Engineer: The starting design is an antibody Fv against bacterial large ribosomal subunit protein uL23.

The target sequence is: MEARDVILRPVVTESSMADIDDKRYTFDVDTRATKTQIKSAIEEIFDVKVIKLNVMNVKGHLKRQGRYSGYTKKRRKAIVTLSADSKEIKLFNEE

The starting Fv is: VH: EVQLVESGGGLVQPGGSLRLSCAASGFTVSDYAIHWVRQAPGKGLEWVGALVDDGTAYYNSNLKSRFTISRDTSKNTVYLQMNSLRAEDTAVYYCARADDYYPRGGFDYWGQGTLVTVSS VL: DIQMTQSPSSLSASVGDRVTITCRASESVYFFLSWYQQKPGKAPKLLIYNADRLQSGVPSRFSGSGSGTDFTLTISSLQPEDFATYYCKQSAQVTRTFGQGTKVEIK

Computed backbone of the complex, before any changes:
Amino acid sequence: MEARDVILRPVVTESSMADIDDKRYTFDVDTRATKTQIKSAIEEIFDVKVIKLNVMNVKGHLKRQGRYSGYTKKRRKAIVTLSADSKEIKLFNEE
Amino acid sequence: EVQLVESGGGLVQPGGSLRLSCAASGFTVSDYAIHWVRQAPGKGLEWVGALVDDGTAYYNSNLKSRFTISRDTSKNTVYLQMNSLRAEDTAVYYCARADDYYPRGGFDYWGQGTLVTVSS
Amino acid sequence: DIQMTQSPSSLSASVGDRVTITCRASESVYFFLSWYQQKPGKAPKLLIYNADRLQSGVPSRFSGSGSGTDFTLTISSLQPEDFATYYCKQSAQVTRTFGQGTKVEIK
């Protein structure tokens, strides 16, 4: 699995934005990705050093929209903590 | 089949207002991000803003708060409200779909565009 | 905002030629770069996303490469239908930005 296939999107919430001050970043990742693949992908793509990685699986749930219903996809989230001297990850900066 | 159709363009005086529509078929607009992109005659492409699936809007930092993006899900339509129009807003305005607002992917379907001319 | 600079601004080429267009970002956009083709009077068409991924239905003569700040679109053997203007776009920042475009003309 190539590094670019591992990282799907940043998770941008009030909680996750507060974590950036502590060099913590949250991503949705491929549901098949291992911790080793996630760590390697983040370090390779963003040119950063990861010192801690927590992952969690998020179960899909029933969603109804108008006349349609279906399940949201399973998601795998990764919370990476960067070393103090690592570069920042700059995604969706307002500047 | 997926289609986007812009409408509402036309001639408007400086300082005026205009609302553009982006009517979608073949998919539900609230399942995707819908972007507005404009192109002045003979010029390149400029991103205007986007409305994401949860209803949050984002705008080009270089455009003043003169533009508002909204939707009416019952009509499967996204709107671009433009106020205090200036000559430099003259352009063809496109709406485009993305699978995801986030950085991955690209704009996979575009409408044909609608021309807005701001002239006295 | 991230500035995207394309090179060249225009080029003339013959059918069968290998064409290379470059796109440089003023700061890293990682791999969040896409390429579009636009013909006169038409909307842009997505060719390449995520720097090097070919969009469904786009001929395999088109390819993308690069990461960070330097990206390349290559047409391996130019066809008559490829005479158009090409744009790169970054999506790493809230405000998306396009390159100024590269016009490919018949020689």

How does it sit?

Analyst: All structures and effects here are predictions, with no experiment to confirm them. Numbering runs sequentially along each chain. Binder residues carry VH or VL, and unlabelled residues are the target's.

In CDR-H3, VH Y101, VH Y102, VH P103 and VH R104 cover the L8–P10 strand and loop residue F92, while VH D100 forms a salt bridge with R9. VH D31 pairs with K63. VL Y30, VL F31 and VL F32 lie against R4, I45, F46, K90 and L91. VL D52 pairs with R4, VL R53 with E2 and D5, and CDR-L3 gathers around F92.

Engineer: What happens with VH D31V and VL S91V?

Analyst: Predicted affinity is lower. VH V31 trades the K63 salt bridge for contact with T72, and VL V91 loses the serine's faint touch on F92. The pose shifts, adding CDR-H1 hydrogen bonds but costing CDR-H3 contacts with L8, R9 and F92, which may matter more.

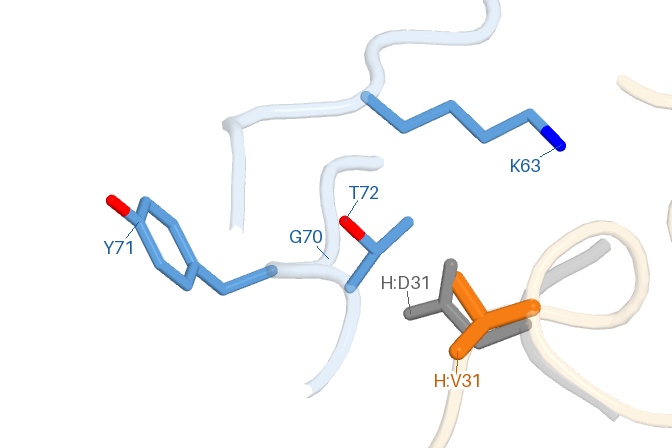
VH D31V near K63 and T72, with the old side chain gray, the new one orange and target residues blue. In every panel, a dashed line is a polar contact in that particular model; only those that persist from model to model count as bonds in the text.

Engineer: And VH T28I with VL S91R?

Analyst: That variant's predicted affinity is much lower. VH I28 meets Y68, and VL R91 hydrogen-bonds to the L8 backbone. The pose moves again, and F92 loses both its contact with VH P103 and its backbone bond to VL A92. Both replacements for VL S91 accompany a shift, hinting at limited room there, though neither comes alone.

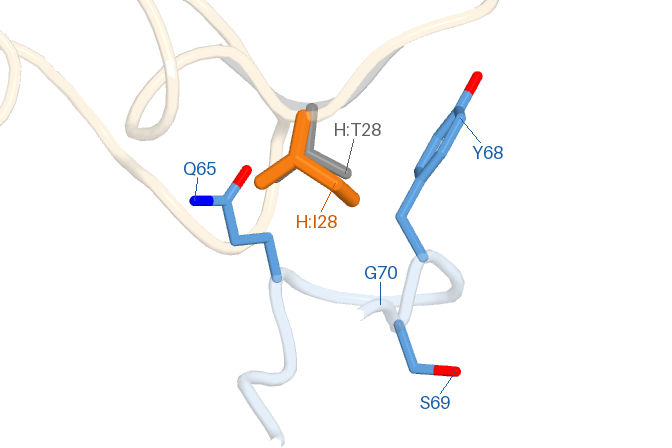
VH T28I with target Q65, Y68, S69 and G70.

Engineer: How about VH R104Y and VL Q93T?

Analyst: They give lower predicted affinity. VH Y104 keeps the arginine's L8 contact and adds packing and a backbone hydrogen bond at I7. VL T93 still brushes F92 and N93 but no longer K90. These contacts do not explain the drop.

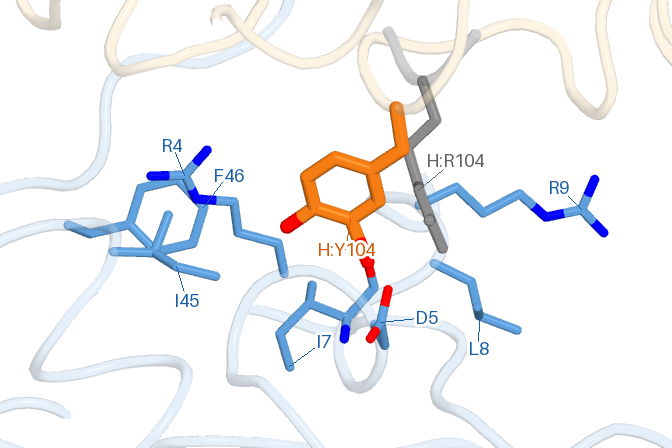
VH R104Y beside target I7 and L8.

Engineer: What about VH D31E with VH Y102D?

Analyst: Predicted affinity is far lower, and the complex has no reliable placement. In the reference, VH Y102 lies across R9 and P10. Aspartate could complement the arginine's charge but lacks the ring's broad surface. That is a plausible cause, although lengthening the acid facing K63 may contribute.

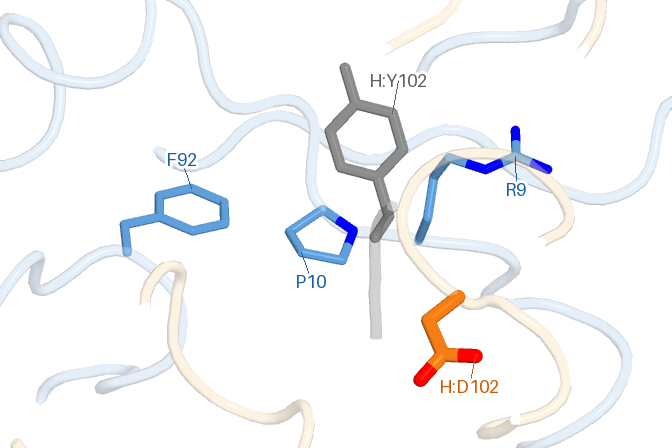
VH Y102D with target R9, P10 and F92.

Engineer: And VH D100E with VL A51Y?

Analyst: Predicted affinity is higher, so this becomes the reference. The longer VH E100 lies along K73 and forms a salt bridge with it, where aspartate pairs with R9. VL Y51 rests against R4, which alanine hardly reaches, and aromatic rings suit arginine's flat, charged end. VH R104 also gains a hydrogen bond to the R4 backbone. Either substitution, or both, could be responsible.

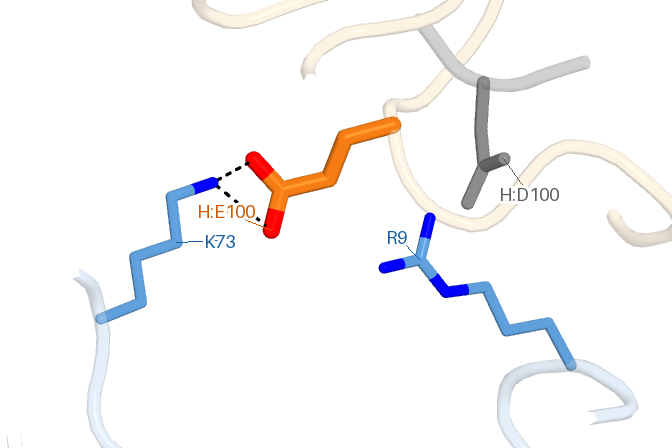
VH D100E with target R9 and K73.

Engineer: From there, what do VH D53S and VL Y30L do?

Analyst: They leave predicted affinity much lower, without a dependable pose. In the reference, VH D53 pairs with R9, while VL Y30 contacts F46 and hydrogen-bonds to the K90 backbone. Serine has no charge and leucine no hydroxyl, so either loss could matter.

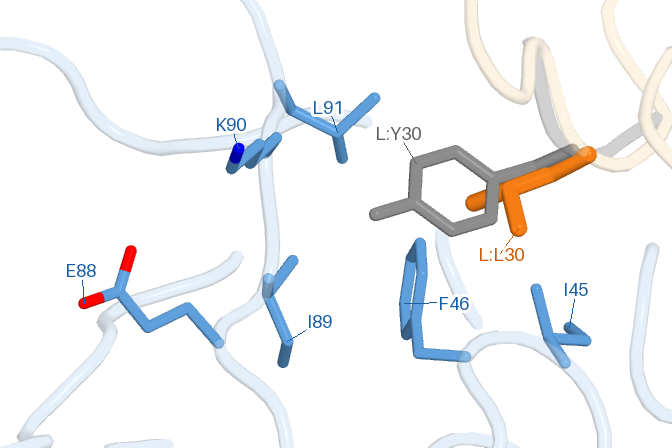
VL Y30L near target F46, K90 and L91.

Engineer: How do VL Y51T and VL R53L fare?

Analyst: Far lower in predicted affinity. VL T51 makes no lasting contact where the tyrosine covers R4. VL L53 removes a positive charge close to R4, but also gives up the salt bridges to E2 and D5. Easing that repulsion apparently cannot offset the combined losses.

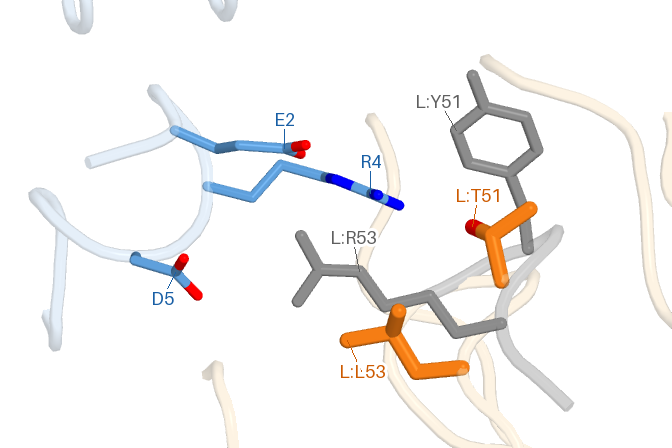
VL R53L and VL Y51T with target E2, R4 and D5.

Engineer: What about VL Y30V with VL F32R?

Analyst: Predicted affinity is much lower, and the binding geometry is uncertain. Valine lacks the ring and hydroxyl that serve F46 and K90. Arginine puts a charge where VL F32 meets L91, probably a poor match for that hydrophobic side chain.

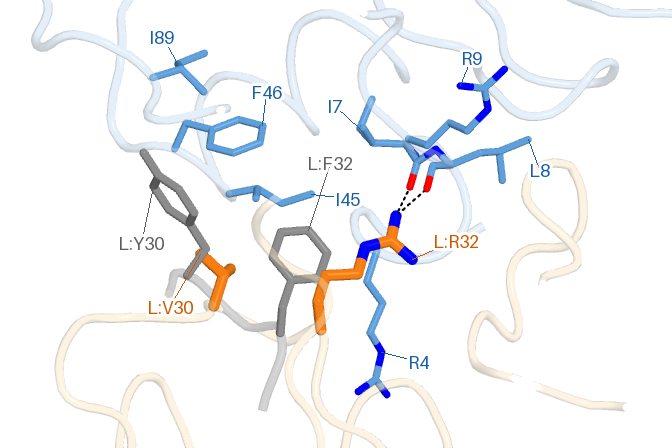
VL Y30V and VL F32R near target L8, I45 and F46.

Engineer: And VH E100D with VL Y30L?

Analyst: This pair also has far lower predicted affinity, with no trustworthy pose. It shortens the acid that reaches K73 and removes the tyrosine at F46 and K90. Since the starting design docks with VH D100, suspicion falls mainly on the leucine.

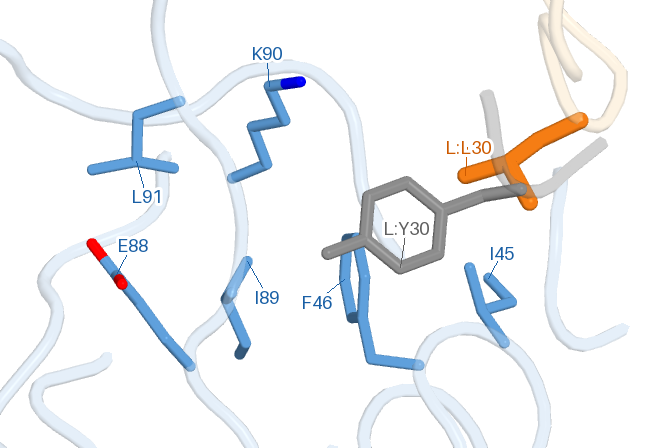
VL Y30L with target I45, F46 and K90.

Engineer: What comes of VH D53Y and VL E27D?

Analyst: Much lower predicted affinity. VH Y53 lies against R9 and R75 and hydrogen-bonds to both, but the R9 salt bridge is gone. VL D27 turns a faint K90 contact into a salt bridge, while VH R104 loses its bond to R4. Together with the serine variant, this suggests that the arginines favor a negative charge at VH position 53.

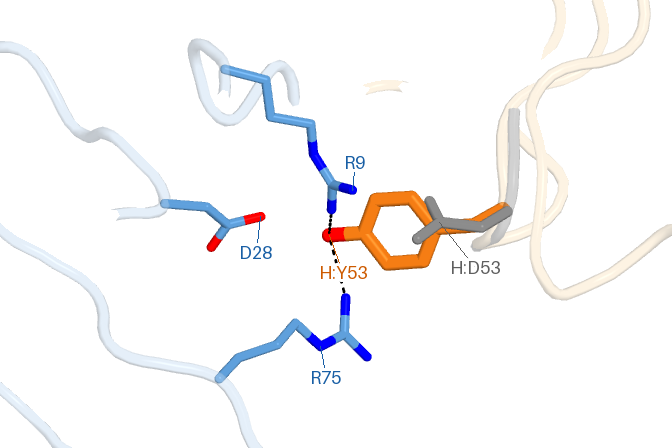
VH D53Y with target R9, D28 and R75.

Engineer: How about VL Y30E and VL F31W?

Analyst: Predicted affinity comes out far lower, and the Fv has no clear position. Glutamate replaces the ring beside F46 with a charge. Tryptophan stays aromatic but may be too bulky where VL F31 fits against R4 and I45.

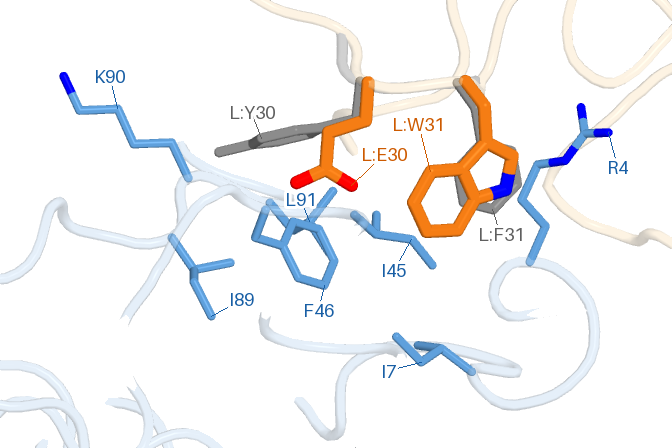
VL Y30E and VL F31W near target R4, I45, F46 and K90.

Engineer: And VH Y101V with VL Y30P?

Analyst: Again predicted affinity is much lower, with the pose unresolved. Valine offers less surface than the tyrosine resting on L8. Proline cannot supply the hydrogen bond to K90 and may distort CDR-L1. Their separate effects are unknown.

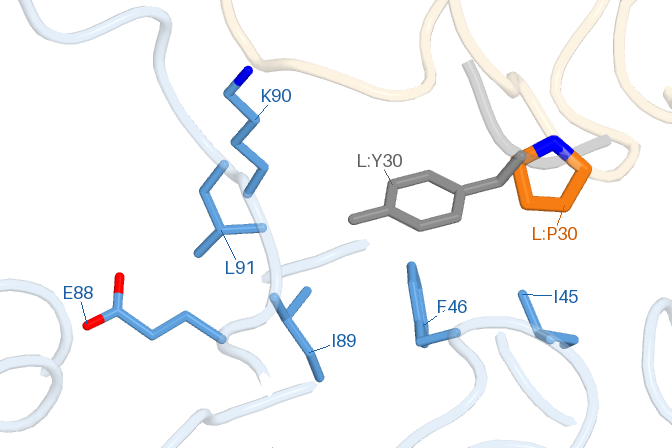
VL Y30P near target F46, K90 and L91.

Engineer: What about VL F31W with VL F32W?

Analyst: That pair is far lower in predicted affinity and lacks a credible pose. The phenylalanines contact R4, I45 and L91 in the reference. Both replacements are larger aromatics, so size or shape is the likely problem.

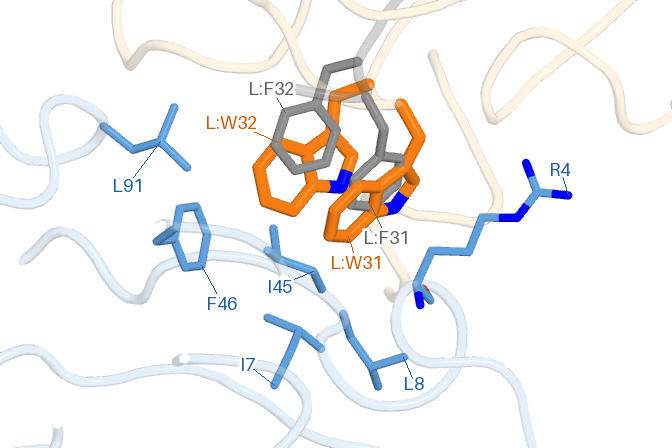
VL F31W and VL F32W with target R4, I45 and L91.

Engineer: And VL F31Q with VL A92Y?

Analyst: Predicted affinity is much lower. VL Q31 only grazes R4 and I45. VL Y92 exchanges alanine's backbone bond with F92 for contact with F46 and a hydrogen bond to the K90 backbone. The pose shifts, and VL Y30 loses its own K90 bond, as though the new tyrosine competes for that spot. New CDR-H2 contacts appear, but CDR-H3 loses some with L8 and F92.

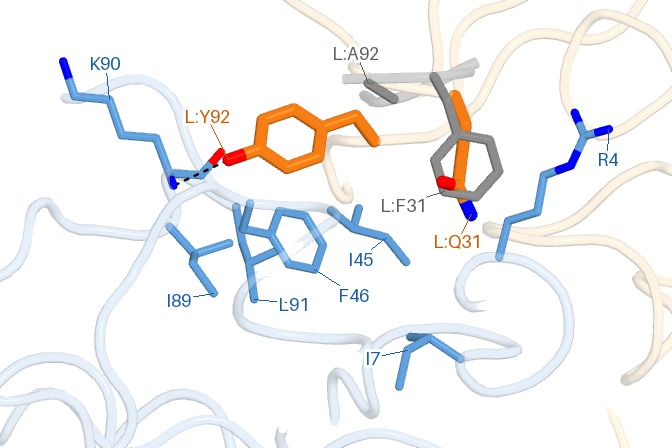
VL A92Y and VL F31Q with target R4, I45, F46 and K90.

Engineer: What do VH P103M and VL N50S give?

Analyst: Higher predicted affinity, making this the reference. Where proline touches R9 and F92, VH M103 reaches P10, L91 and F92. Its flexible, nonpolar side chain plausibly fills that hydrophobic patch better. VL S50 keeps asparagine's backbone bond to R4. VH Y58 gains F92 and VH Y101 gains R9 and R75, though VH R104 loses its R4 bond. Neither substitution is isolated, so the credit stays with the pair.

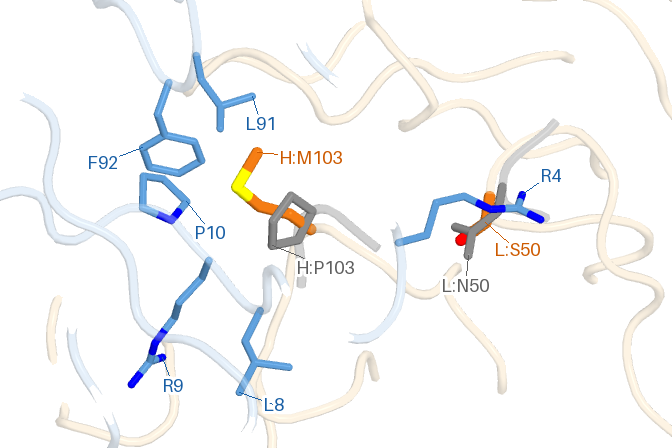
VH P103M and VL N50S with target R4, P10, L91 and F92.

Engineer: And VL S50R with VL R53I?

Analyst: Predicted affinity is far lower. VL R50 keeps the backbone bond, adds contact with R4 and pairs with D5. VL I53 touches R4 but abandons the salt bridges to E2 and D5, and the VL Y51 contact with R4 disappears. As with leucine earlier, a hydrophobic residue seems a poor substitute for the arginine facing those acids.

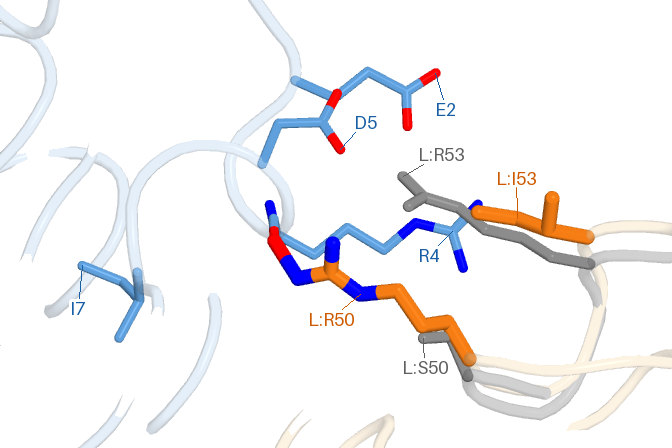
VL S50R and VL R53I with target E2, R4 and D5.

Engineer: Which design is best overall?

Analyst: The one carrying VH D100E, VH P103M, VL N50S and VL A51Y. Its predicted affinity is higher than the starting design's, and its interface is modelled with confidence.

Its sequence is: VH: EVQLVESGGGLVQPGGSLRLSCAASGFTVSDYAIHWVRQAPGKGLEWVGALVDDGTAYYNSNLKSRFTISRDTSKNTVYLQMNSLRAEDTAVYYCARADEYYMRGGFDYWGQGTLVTVSS VL: DIQMTQSPSSLSASVGDRVTITCRASESVYFFLSWYQQKPGKAPKLLIYSYDRLQSGVPSRFSGSGSGTDFTLTISSLQPEDFATYYCKQSAQVTRTFGQGTKVEIK

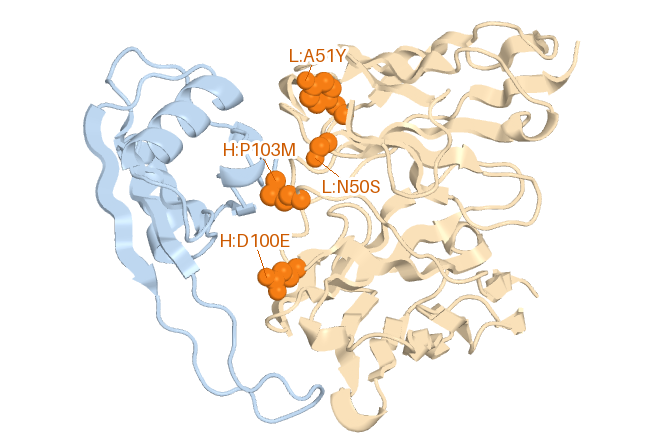
The whole final complex, with the target pale blue, the binder pale orange and side chains that differ from the start as orange spheres.

Engineer: So what does this target want from a binder?

Analyst: The predictions favor nonpolar cover over P10, L91 and F92, supplied by VH M103 with VH Y102 and VL F32. They favor acids toward R9, K73 and R75, namely VH D53 and VH E100, with VH Y101 alongside. Around R4, I45 and F46 they favor the rings of VL Y30, VL F31 and VL Y51, with VL Y30 also bonding to the K90 backbone. VL D52 and VL R53 match the mixed charges of E2, R4 and D5.

They disfavor replacing the CDR-L1 aromatics, even with tryptophan, removing the charge from VH D53 or VL R53, and enlarging VL S91 or VL A92. Because the substitutions come in pairs, each of these preferences is an inference. Extra contacts alone do not ensure higher predicted affinity, especially when the pose shifts and loosens the hold on L8 and F92.